The target was a conserved domain protein from the Terrabacteria group.

Target sequence: MNNKKELEQAEIHKTIWAIAEELRGTVDGWDFKQYVLGLLFYRFISENISSYINKIENKNGNTTFDFATTKDKDFESAKETLISEKGFYIKPSHLFKNVVKH

Starting nanobody binder, numbered sequentially like the target: EVQLLESGGGLVQPGGSLRLSCAASGFTFSDYNMSWVRQAPGKGPEWVSGISDSGDSTYYAASVKGRFTISRDNSKNTLYLQMNSLRAEDTAVYYCARHLFFASPDPGGPRGQGTLVTVSS

Co-folded model of the target and the binder:
């Protein structure tokens, strides 16, 4: 269980570092660091909001629910409430895992 | 003046079928995800099924999956629950509900009086 999650995270980190190496020669060091930190932050908040919503749905009995596979329009009515409770909202199509697939 | 009116309940034998309806008024029905929740005597509420505002996405509790089908007709402001292969443990008052997600309650959402389903020999 932990090994599977660690391997998946390691593959994402490898990809981020590969992109960072390709960019290294084209931006200064401070700007490069800001790009990398932004990507890591984006991944974190994507996983955080997805986990939050999945946990709530599972607790209420919807045990097969996965926010990442839902349609953006299915959550438009929930956006304001999630921003109020969580401080931010990311629609399903903009989650890190969905953006990297394309 | 948001209202939800459930109907279609009754007495049915095990293995039988019923179709519940929920008439919505006082709000734009097509903007909301909807669900069915049931409450058996002496128990707390139990989520049964949820459906997206368009009807394209449906979700079911494990206890009813394969036997119940949720649907909606946005032109009639009506939510449905087709219940097949009914069992004694399905006996409950059934309520339709407006939900934030599919099983997560909309705080302060409307409540109807519900419709009683009794499954008994």
């Amino acid at each position: 269980m932990n090994n599977k999650k660690e391997l998946e995270q390691a593959e994402i980190h490898k990809t981020i570092w590969a992109i960072a190496e390709e960019l290294r020669g084209t931006v200064d060091g401070w700007d490069f660091k800001q790009y990398v930190l932004g990507l890591l932050f984006y991944r974190f908040i994507s996983e955080n909001i997805s986990s939050y919503i999945n946990k709530i749905e599972n607790k209420n009995g919807n045990t097969t629910f996965d926010f990442a596979t839902t349609k953006d329009k299915d959550f438009e009515s929930a956006k304001e409430t999630l921003i109020s409770e969580k401080g931010f909202y990311i629609k399903p199509s903009h989650l890190f895992k969905n953006v990297v697939k394309h | 003046e948001v209202q939800l009116l459930e109907s279609g309940g009754g007495l049915v034998q095990p293995g039988g079928s019923l179709r519940l309806s929920c008439a919505a008024s006082g709000f734009t029905f097509s903007d909301y995800n909807m669900s069915w929740v049931r409450q058996a005597p002496g128990k707390g509420p139990e989520w049964v099924s949820g459906i997206s505002d368009s009807g394209d996405s449906t979700y079911y509790a494990a206890s009813v999956k394969g036997r119940f089908t949720i649907s909606r007709d946005n032109s009639k402001n009506t939510l449905y629950l087709q219940m097949n292969s009914l069992r004694a443990e399905d006996t409950a008052v059934y309520y339709c509900a407006r939900h934030l997600f599919f099983a997560s309650p909309d705080p302060g959402g409307p409540r109807g009086q519900g419709t009683l389903v009794t499954v008994s020999s």

All structures described here were computed models of the two proteins together, and all outcomes were predictions drawn from them rather than measurements.

## Mutant 1: A103V

The mutation A103V, in the binder's CDR3, came out behind the starting design in the prediction. A103 had rested against target N60 while its backbone hydrogen-bonded to target E57. With valine, the binder could not be placed reliably. A branched side chain may have been awkward so close to that backbone bond.

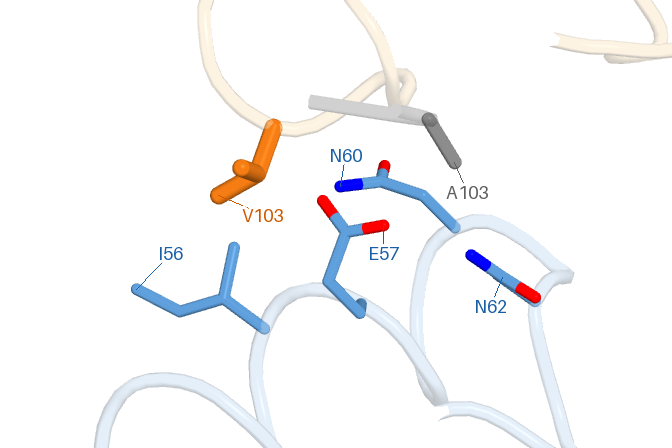
A103V laid onto the earlier pose near target E57 and N60, with the old side chain gray, the new one orange and target residues blue. Only one of the repeated predictions is pictured each time, with dashes for its possible hydrogen bonds; the description keeps to bonds found in a majority of the models.

## Mutant 2: Y59W

Y59W, in CDR2, gave a poorer predicted binder. The tyrosine had lain against N62 and F65 in a target loop, and the tryptophan mutant yielded no dependable binding geometry. Aromatic character alone was apparently insufficient, perhaps because the larger indole fitted that loop less well.

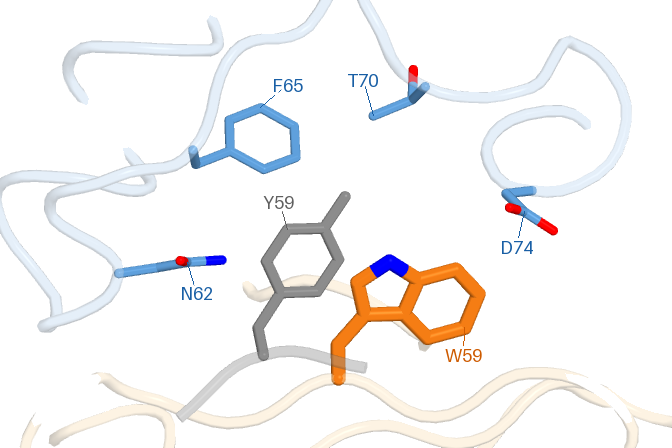
Y59W beside target N62, F65, T70 and D74.

## Mutant 3: A103F

A103F was computed to be unfavorable. It put a large aromatic ring where alanine's methyl group had been, next to target N60, and the arrangement of the complex became uncertain. Crowding was a plausible cause, although no new contacts could be trusted to confirm it.

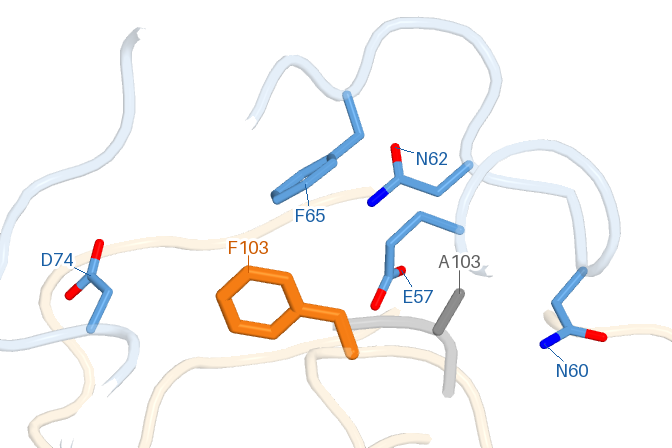
A103F among target E57, N60, N62 and F65.

## Mutant 4: A103Q

The A103Q mutant was expected to be a weaker binder, leaving the starting design as the incumbent. Glutamine could in principle have hydrogen-bonded to target E57 or N60, alanine's polar neighbors, but no convincing complex emerged. This suggested that size mattered more than polarity at this position.

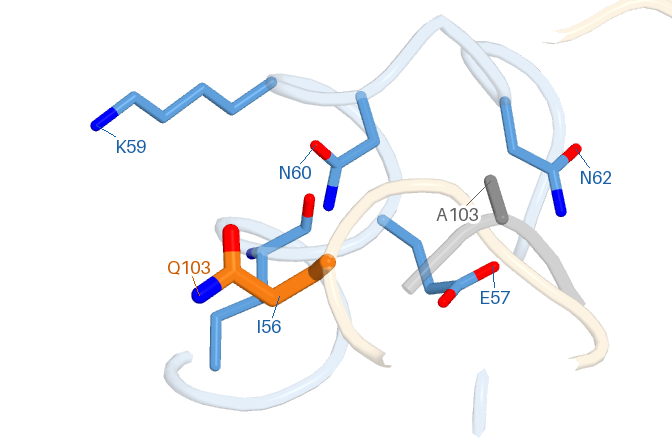
A103Q superimposed on the earlier pose, near target E57, K59, N60 and N62.

## Mutant 5: D53R

With D53R, in CDR2, the modelled interface improved, and the mutant became the incumbent. The aspartate had held its negative charge close to target D74. Arginine instead lay against D74, formed a salt bridge with target E76 and hydrogen-bonded to the backbone of target K73. Binder D56 also settled against its salt-bridge partner, target K71. Both the relief of repulsion and the new contacts could have contributed.

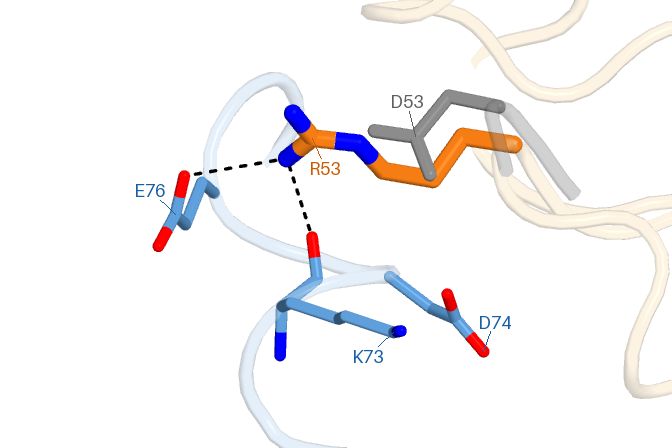
D53R beside target K73, D74 and E76.

## Mutant 6: F102N

F102N, in CDR3, came out far behind the incumbent in the prediction. The phenylalanine had nestled against target F65 and F75, with its backbone bonded to target E57. The asparagine mutant had no reliable placement. A small polar amide presumably could not replace the nonpolar surface buried in this aromatic cluster, which may also have held the backbone in position.

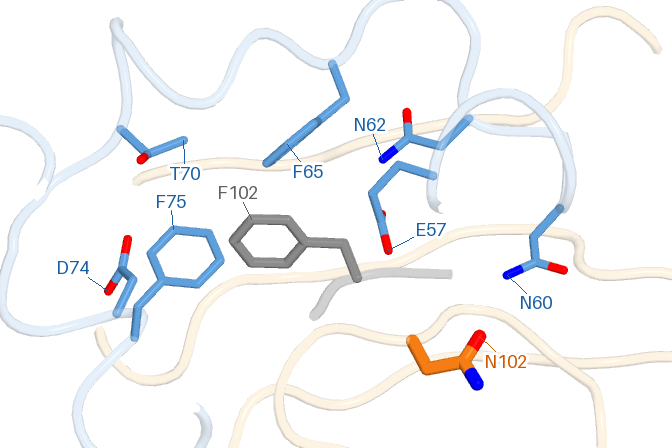
F102N laid onto the earlier pose, with target E57, F65, D74 and F75.

## Mutant 7: L100N

L100N, in CDR3, left predicted binding about the same and was not kept. Leucine had touched A78 and T81 on a target helix, whereas asparagine touched S77 and A78. Binder S104 also lost a hydrogen bond to target E57. The site seemed to accept a polar side chain of similar size that still reached the helix.

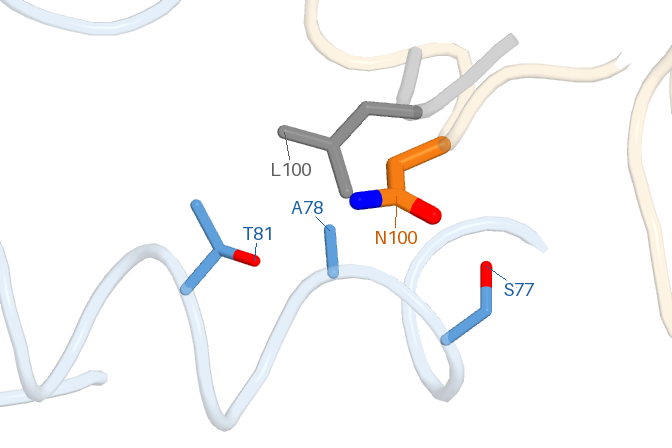
L100N next to target S77, A78 and T81.

## Mutant 8: A103P

A103P was computed to be strongly unfavorable. In the incumbent, A103 touched target N60 and made backbone hydrogen bonds to both E57 and N60. The proline mutant could not be positioned with confidence. Proline lacks an amide hydrogen and restricts backbone rotation, so it probably disrupted a segment that recognized the target through its main chain.

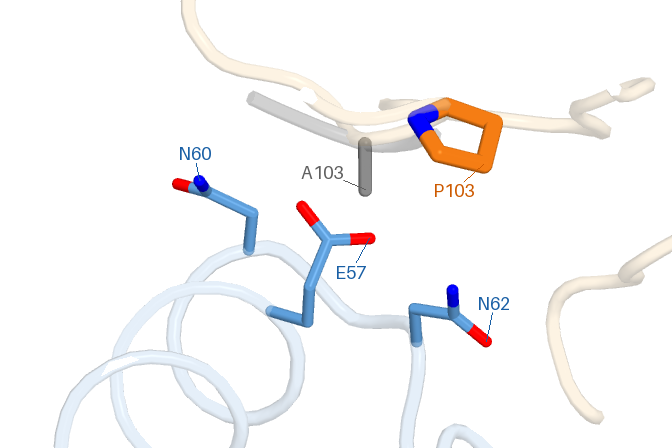
A103P superimposed on the earlier pose, beside target E57, N60 and N62.

## Mutant 9: R53L

R53L came out level with the incumbent in the prediction, and arginine was retained. Leucine gave up the salt bridge to target E76 and the hydrogen bond to target K73, but lay against K73 and D74. Elsewhere, binder A103 no longer rested on target N60. That a neutral residue did about as well suggested that the earlier gain owed much to removing the aspartate, with no strict need for positive charge.

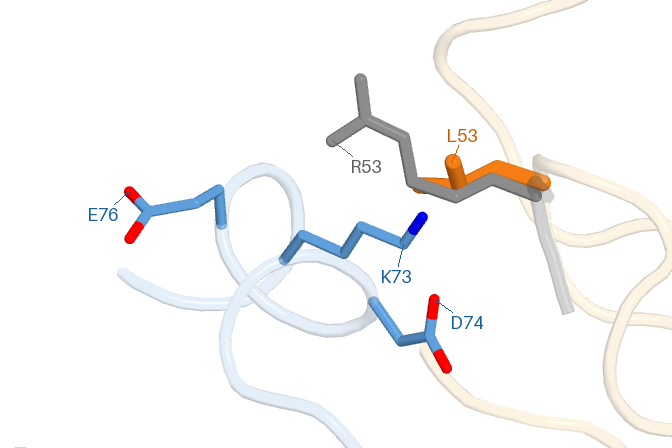
R53L beside target K73, D74 and E76.

## Mutant 10: L100G

The L100G mutant was expected to be a much weaker binder. Glycine removed the side chain that had met target A78 and T81, and no trustworthy complex remained. Since asparagine had been tolerated, lost bulk or added loop flexibility was a likelier explanation than lost hydrophobicity alone.

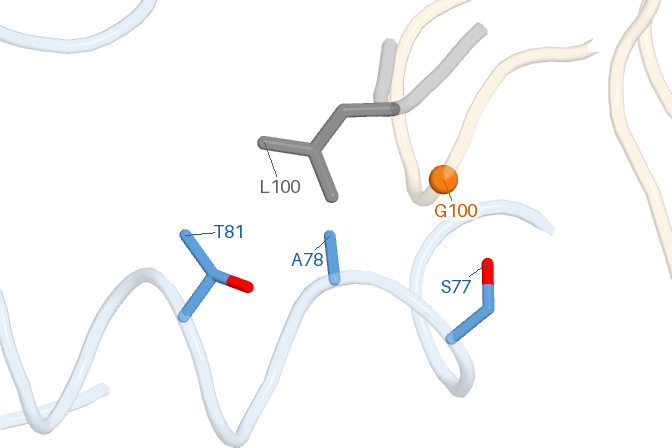
L100G laid onto the earlier pose, near target S77, A78 and T81.

## Mutant 11: A103V

When A103V was made in the design carrying R53, the modelled interface deteriorated. Valine kept the backbone hydrogen bond to target E57 but lost both the bond and the close contact with target N60. Binder S104 came against N60 instead, while binder F101 lost contact with E57. The extra bulk seemed to disturb the seating of the loop, consistent with the first valine mutant.

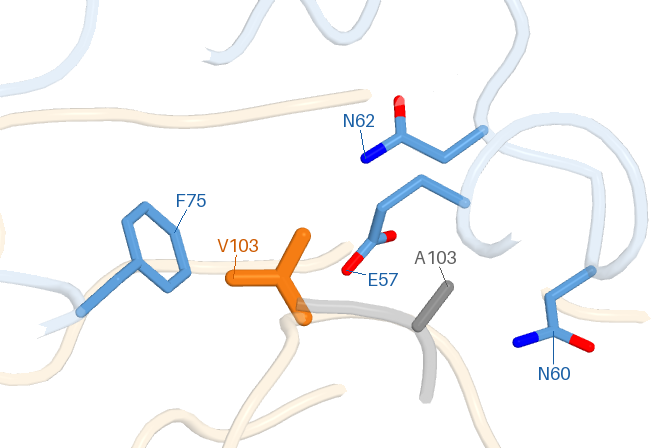
A103V with target E57, N60, N62 and F75.

## Mutant 12: F101Y

F101Y, in CDR3, was computed to be neutral and was not carried forward. Phenylalanine had occupied a largely hydrophobic patch formed by target I53, E57, F75, A78 and L82. Tyrosine preserved those contacts and added target I56, while binder F102 gained contact with target D74. The shared ring probably did the essential work, and the hydroxyl brought no evident benefit.

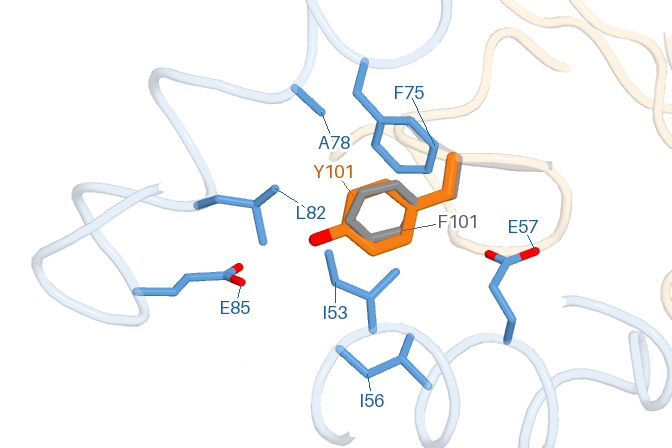
F101Y among target I53, I56, E57, F75, A78 and L82.

## Mutant 13: L100Y

L100Y produced neither a better nor a poorer predicted binder, so leucine stayed. Tyrosine maintained the contact with target A78 but not the one with T81. In this version of CDR3, there appeared to be room for a larger residue but no reward for it.

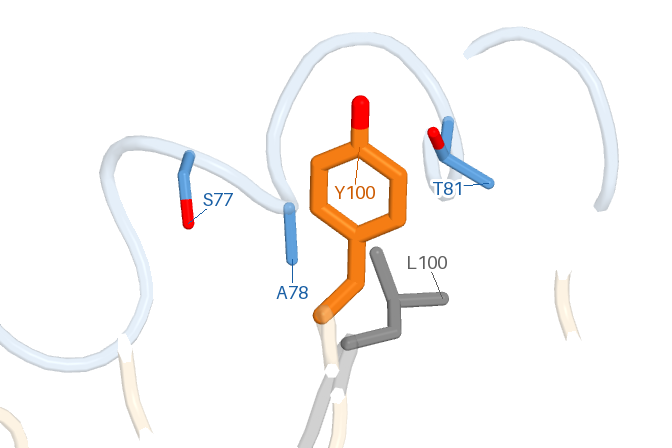
L100Y next to target S77, A78 and T81.

## Mutant 14: D56E

After D56E, in CDR2, expected binding was essentially unchanged, and the incumbent stood. Glutamate preserved the salt bridge to target K71 without aspartate's close packing against it. Binder Y32 and F101 picked up contacts with target S77 and I56, respectively. The flexible lysine could apparently pair with an acid of either length.

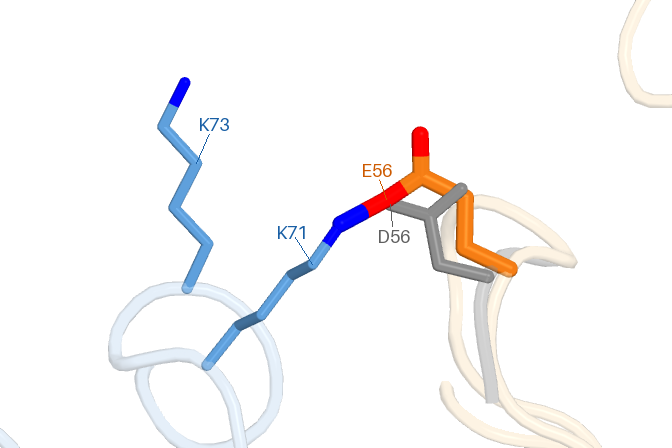
D56E near target K71 and K73.

## Mutant 15: S104G

S104G, in CDR3, came out far ahead in the prediction and became the incumbent. Glycine surrendered serine's side-chain hydrogen bonds to target E57 and N60 while keeping the backbone bond to E57. New contacts appeared elsewhere: binder F101 with target I56, binder F102 with target D74, and binder R53 with target K73.

Glycine allows backbone angles that other residues adopt poorly, and it may have let the neighboring aromatic rings seat more fully. Serine's hydrogen bonds may also have been worth little, since polar groups must give up bonds to water to form them.

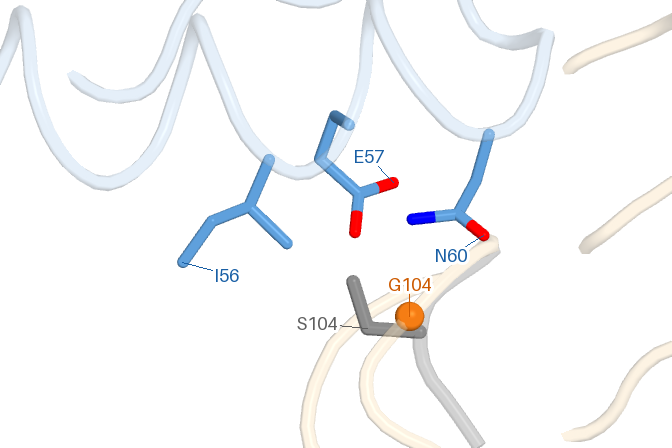
S104G beside target I56, E57 and N60.

## Mutant 16: H99S

H99S, in CDR3, gave a better predicted binder and joined D53R and S104G in the incumbent. Neither histidine nor serine touched the target consistently, so direct contacts did not explain the gain. Binder P107 newly met target N60, hinting that the smaller residue acted indirectly through the shape of the loop.

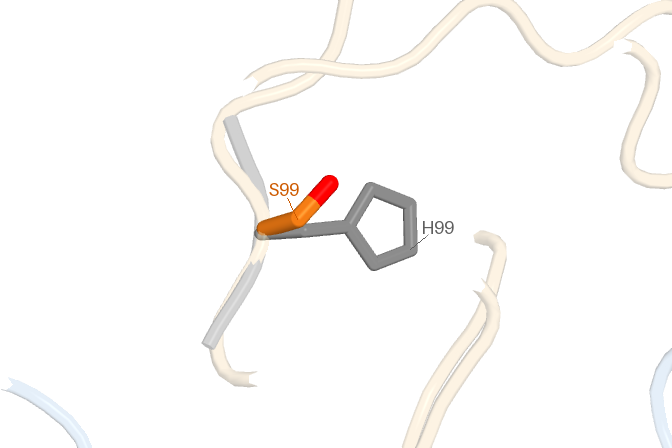
H99S, with no target residue near enough to be drawn.

## Mutant 17: L100Y

L100Y, now made alongside S99 and G104, was computed to be strongly unfavorable and was discarded. Tyrosine reached target A78 and T81 just as leucine had, but binder F102 lost target D74 and binder P107 lost target N60. Those contacts had appeared with the two latest accepted mutations. The altered loop may have had less freedom to absorb a large ring, which would explain why the same mutation had earlier been neutral.

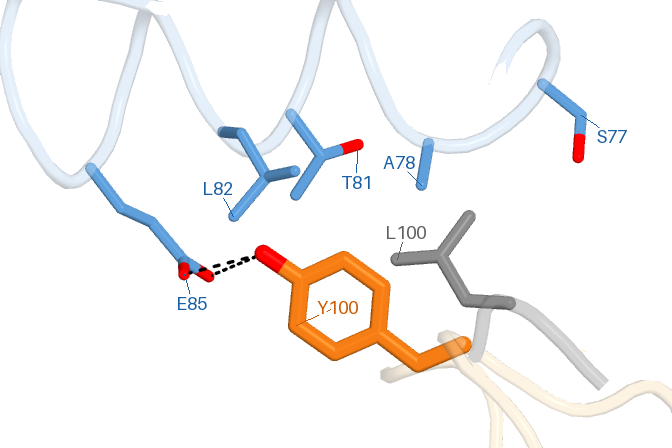
L100Y with target S77, A78, T81, L82 and E85.

## Mutant 18: Y32N

Y32N, in CDR1, made little difference to the prediction and was not adopted. Tyrosine had leaned against target S77, whereas asparagine made no persistent contact with the target. That interaction therefore seemed to contribute little.

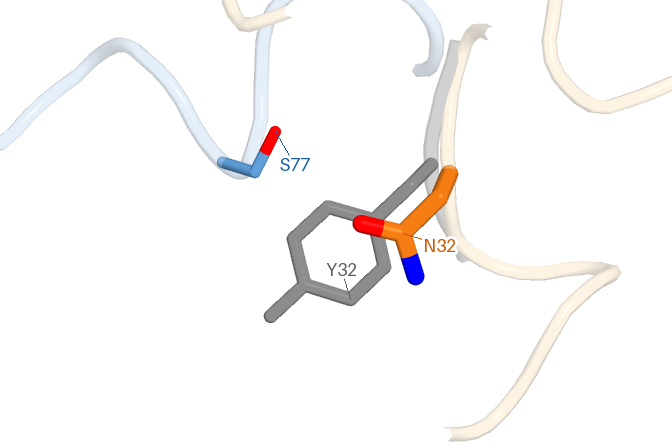
Y32N near target S77.

## Mutant 19: G104S

With the reversion G104S, the modelled interface deteriorated, and glycine was retained. Serine kept the backbone bond to target E57 and restored a side-chain bond to it. Binder A103 regained its backbone bond to target N60, and binder R53 touched target D74. However, binder F101 lost target I56 and A78, and binder F102 lost D74. The exchange supported the inference that the fit of the aromatic rings outweighed extra hydrogen bonds.

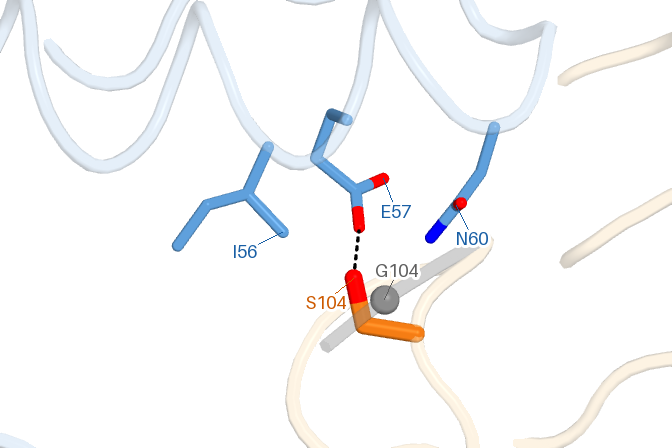
G104S beside target I56, E57 and N60.

## The resulting design

The best design overall carried D53R, H99S and S104G, and was expected to be a much stronger binder than the starting nanobody.

Final sequence: EVQLLESGGGLVQPGGSLRLSCAASGFTFSDYNMSWVRQAPGKGPEWVSGISRSGDSTYYAASVKGRFTISRDNSKNTLYLQMNSLRAEDTAVYYCARSLFFAGPDPGGPRGQGTLVTVSS

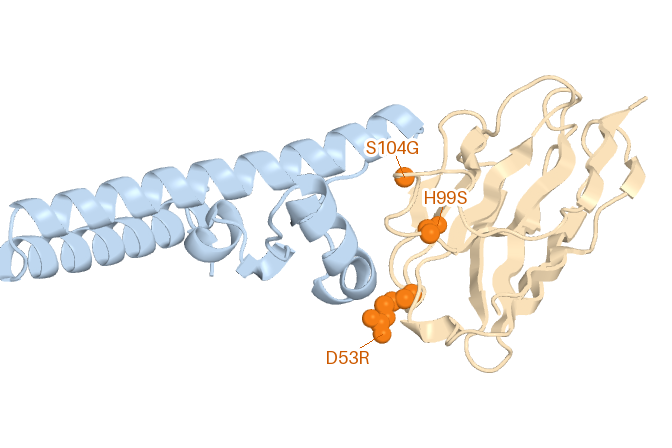
The whole final complex, with the target pale blue, the binder pale orange and the side chains that differ from the start as orange spheres.

## What the predictions favored

The predictions favored an interface built around binder residues 101 to 104. An aromatic ring at 101, either phenylalanine or tyrosine, covered the patch around target I53, I56, F75, A78 and L82, while binder F102 joined target F65 and F75. The backbone of binder residues 102 to 104 hydrogen-bonded to target E57, and this segment fared best with alanine at 103 and glycine at 104. Just before it, serine was preferred to histidine at 99, and leucine at 100 suited the loop both before and after its neighbors changed.

In CDR2, the models favored arginine or leucine at 53 and tyrosine over tryptophan at 59, and accepted either acid at 56 opposite target K71. The changes to avoid were a negative charge facing target D74, a small polar replacement for binder F102, a larger residue or proline at 103, and glycine at 100. Once the binder carried S99 and G104, the predictions disfavored tyrosine at 100 as well.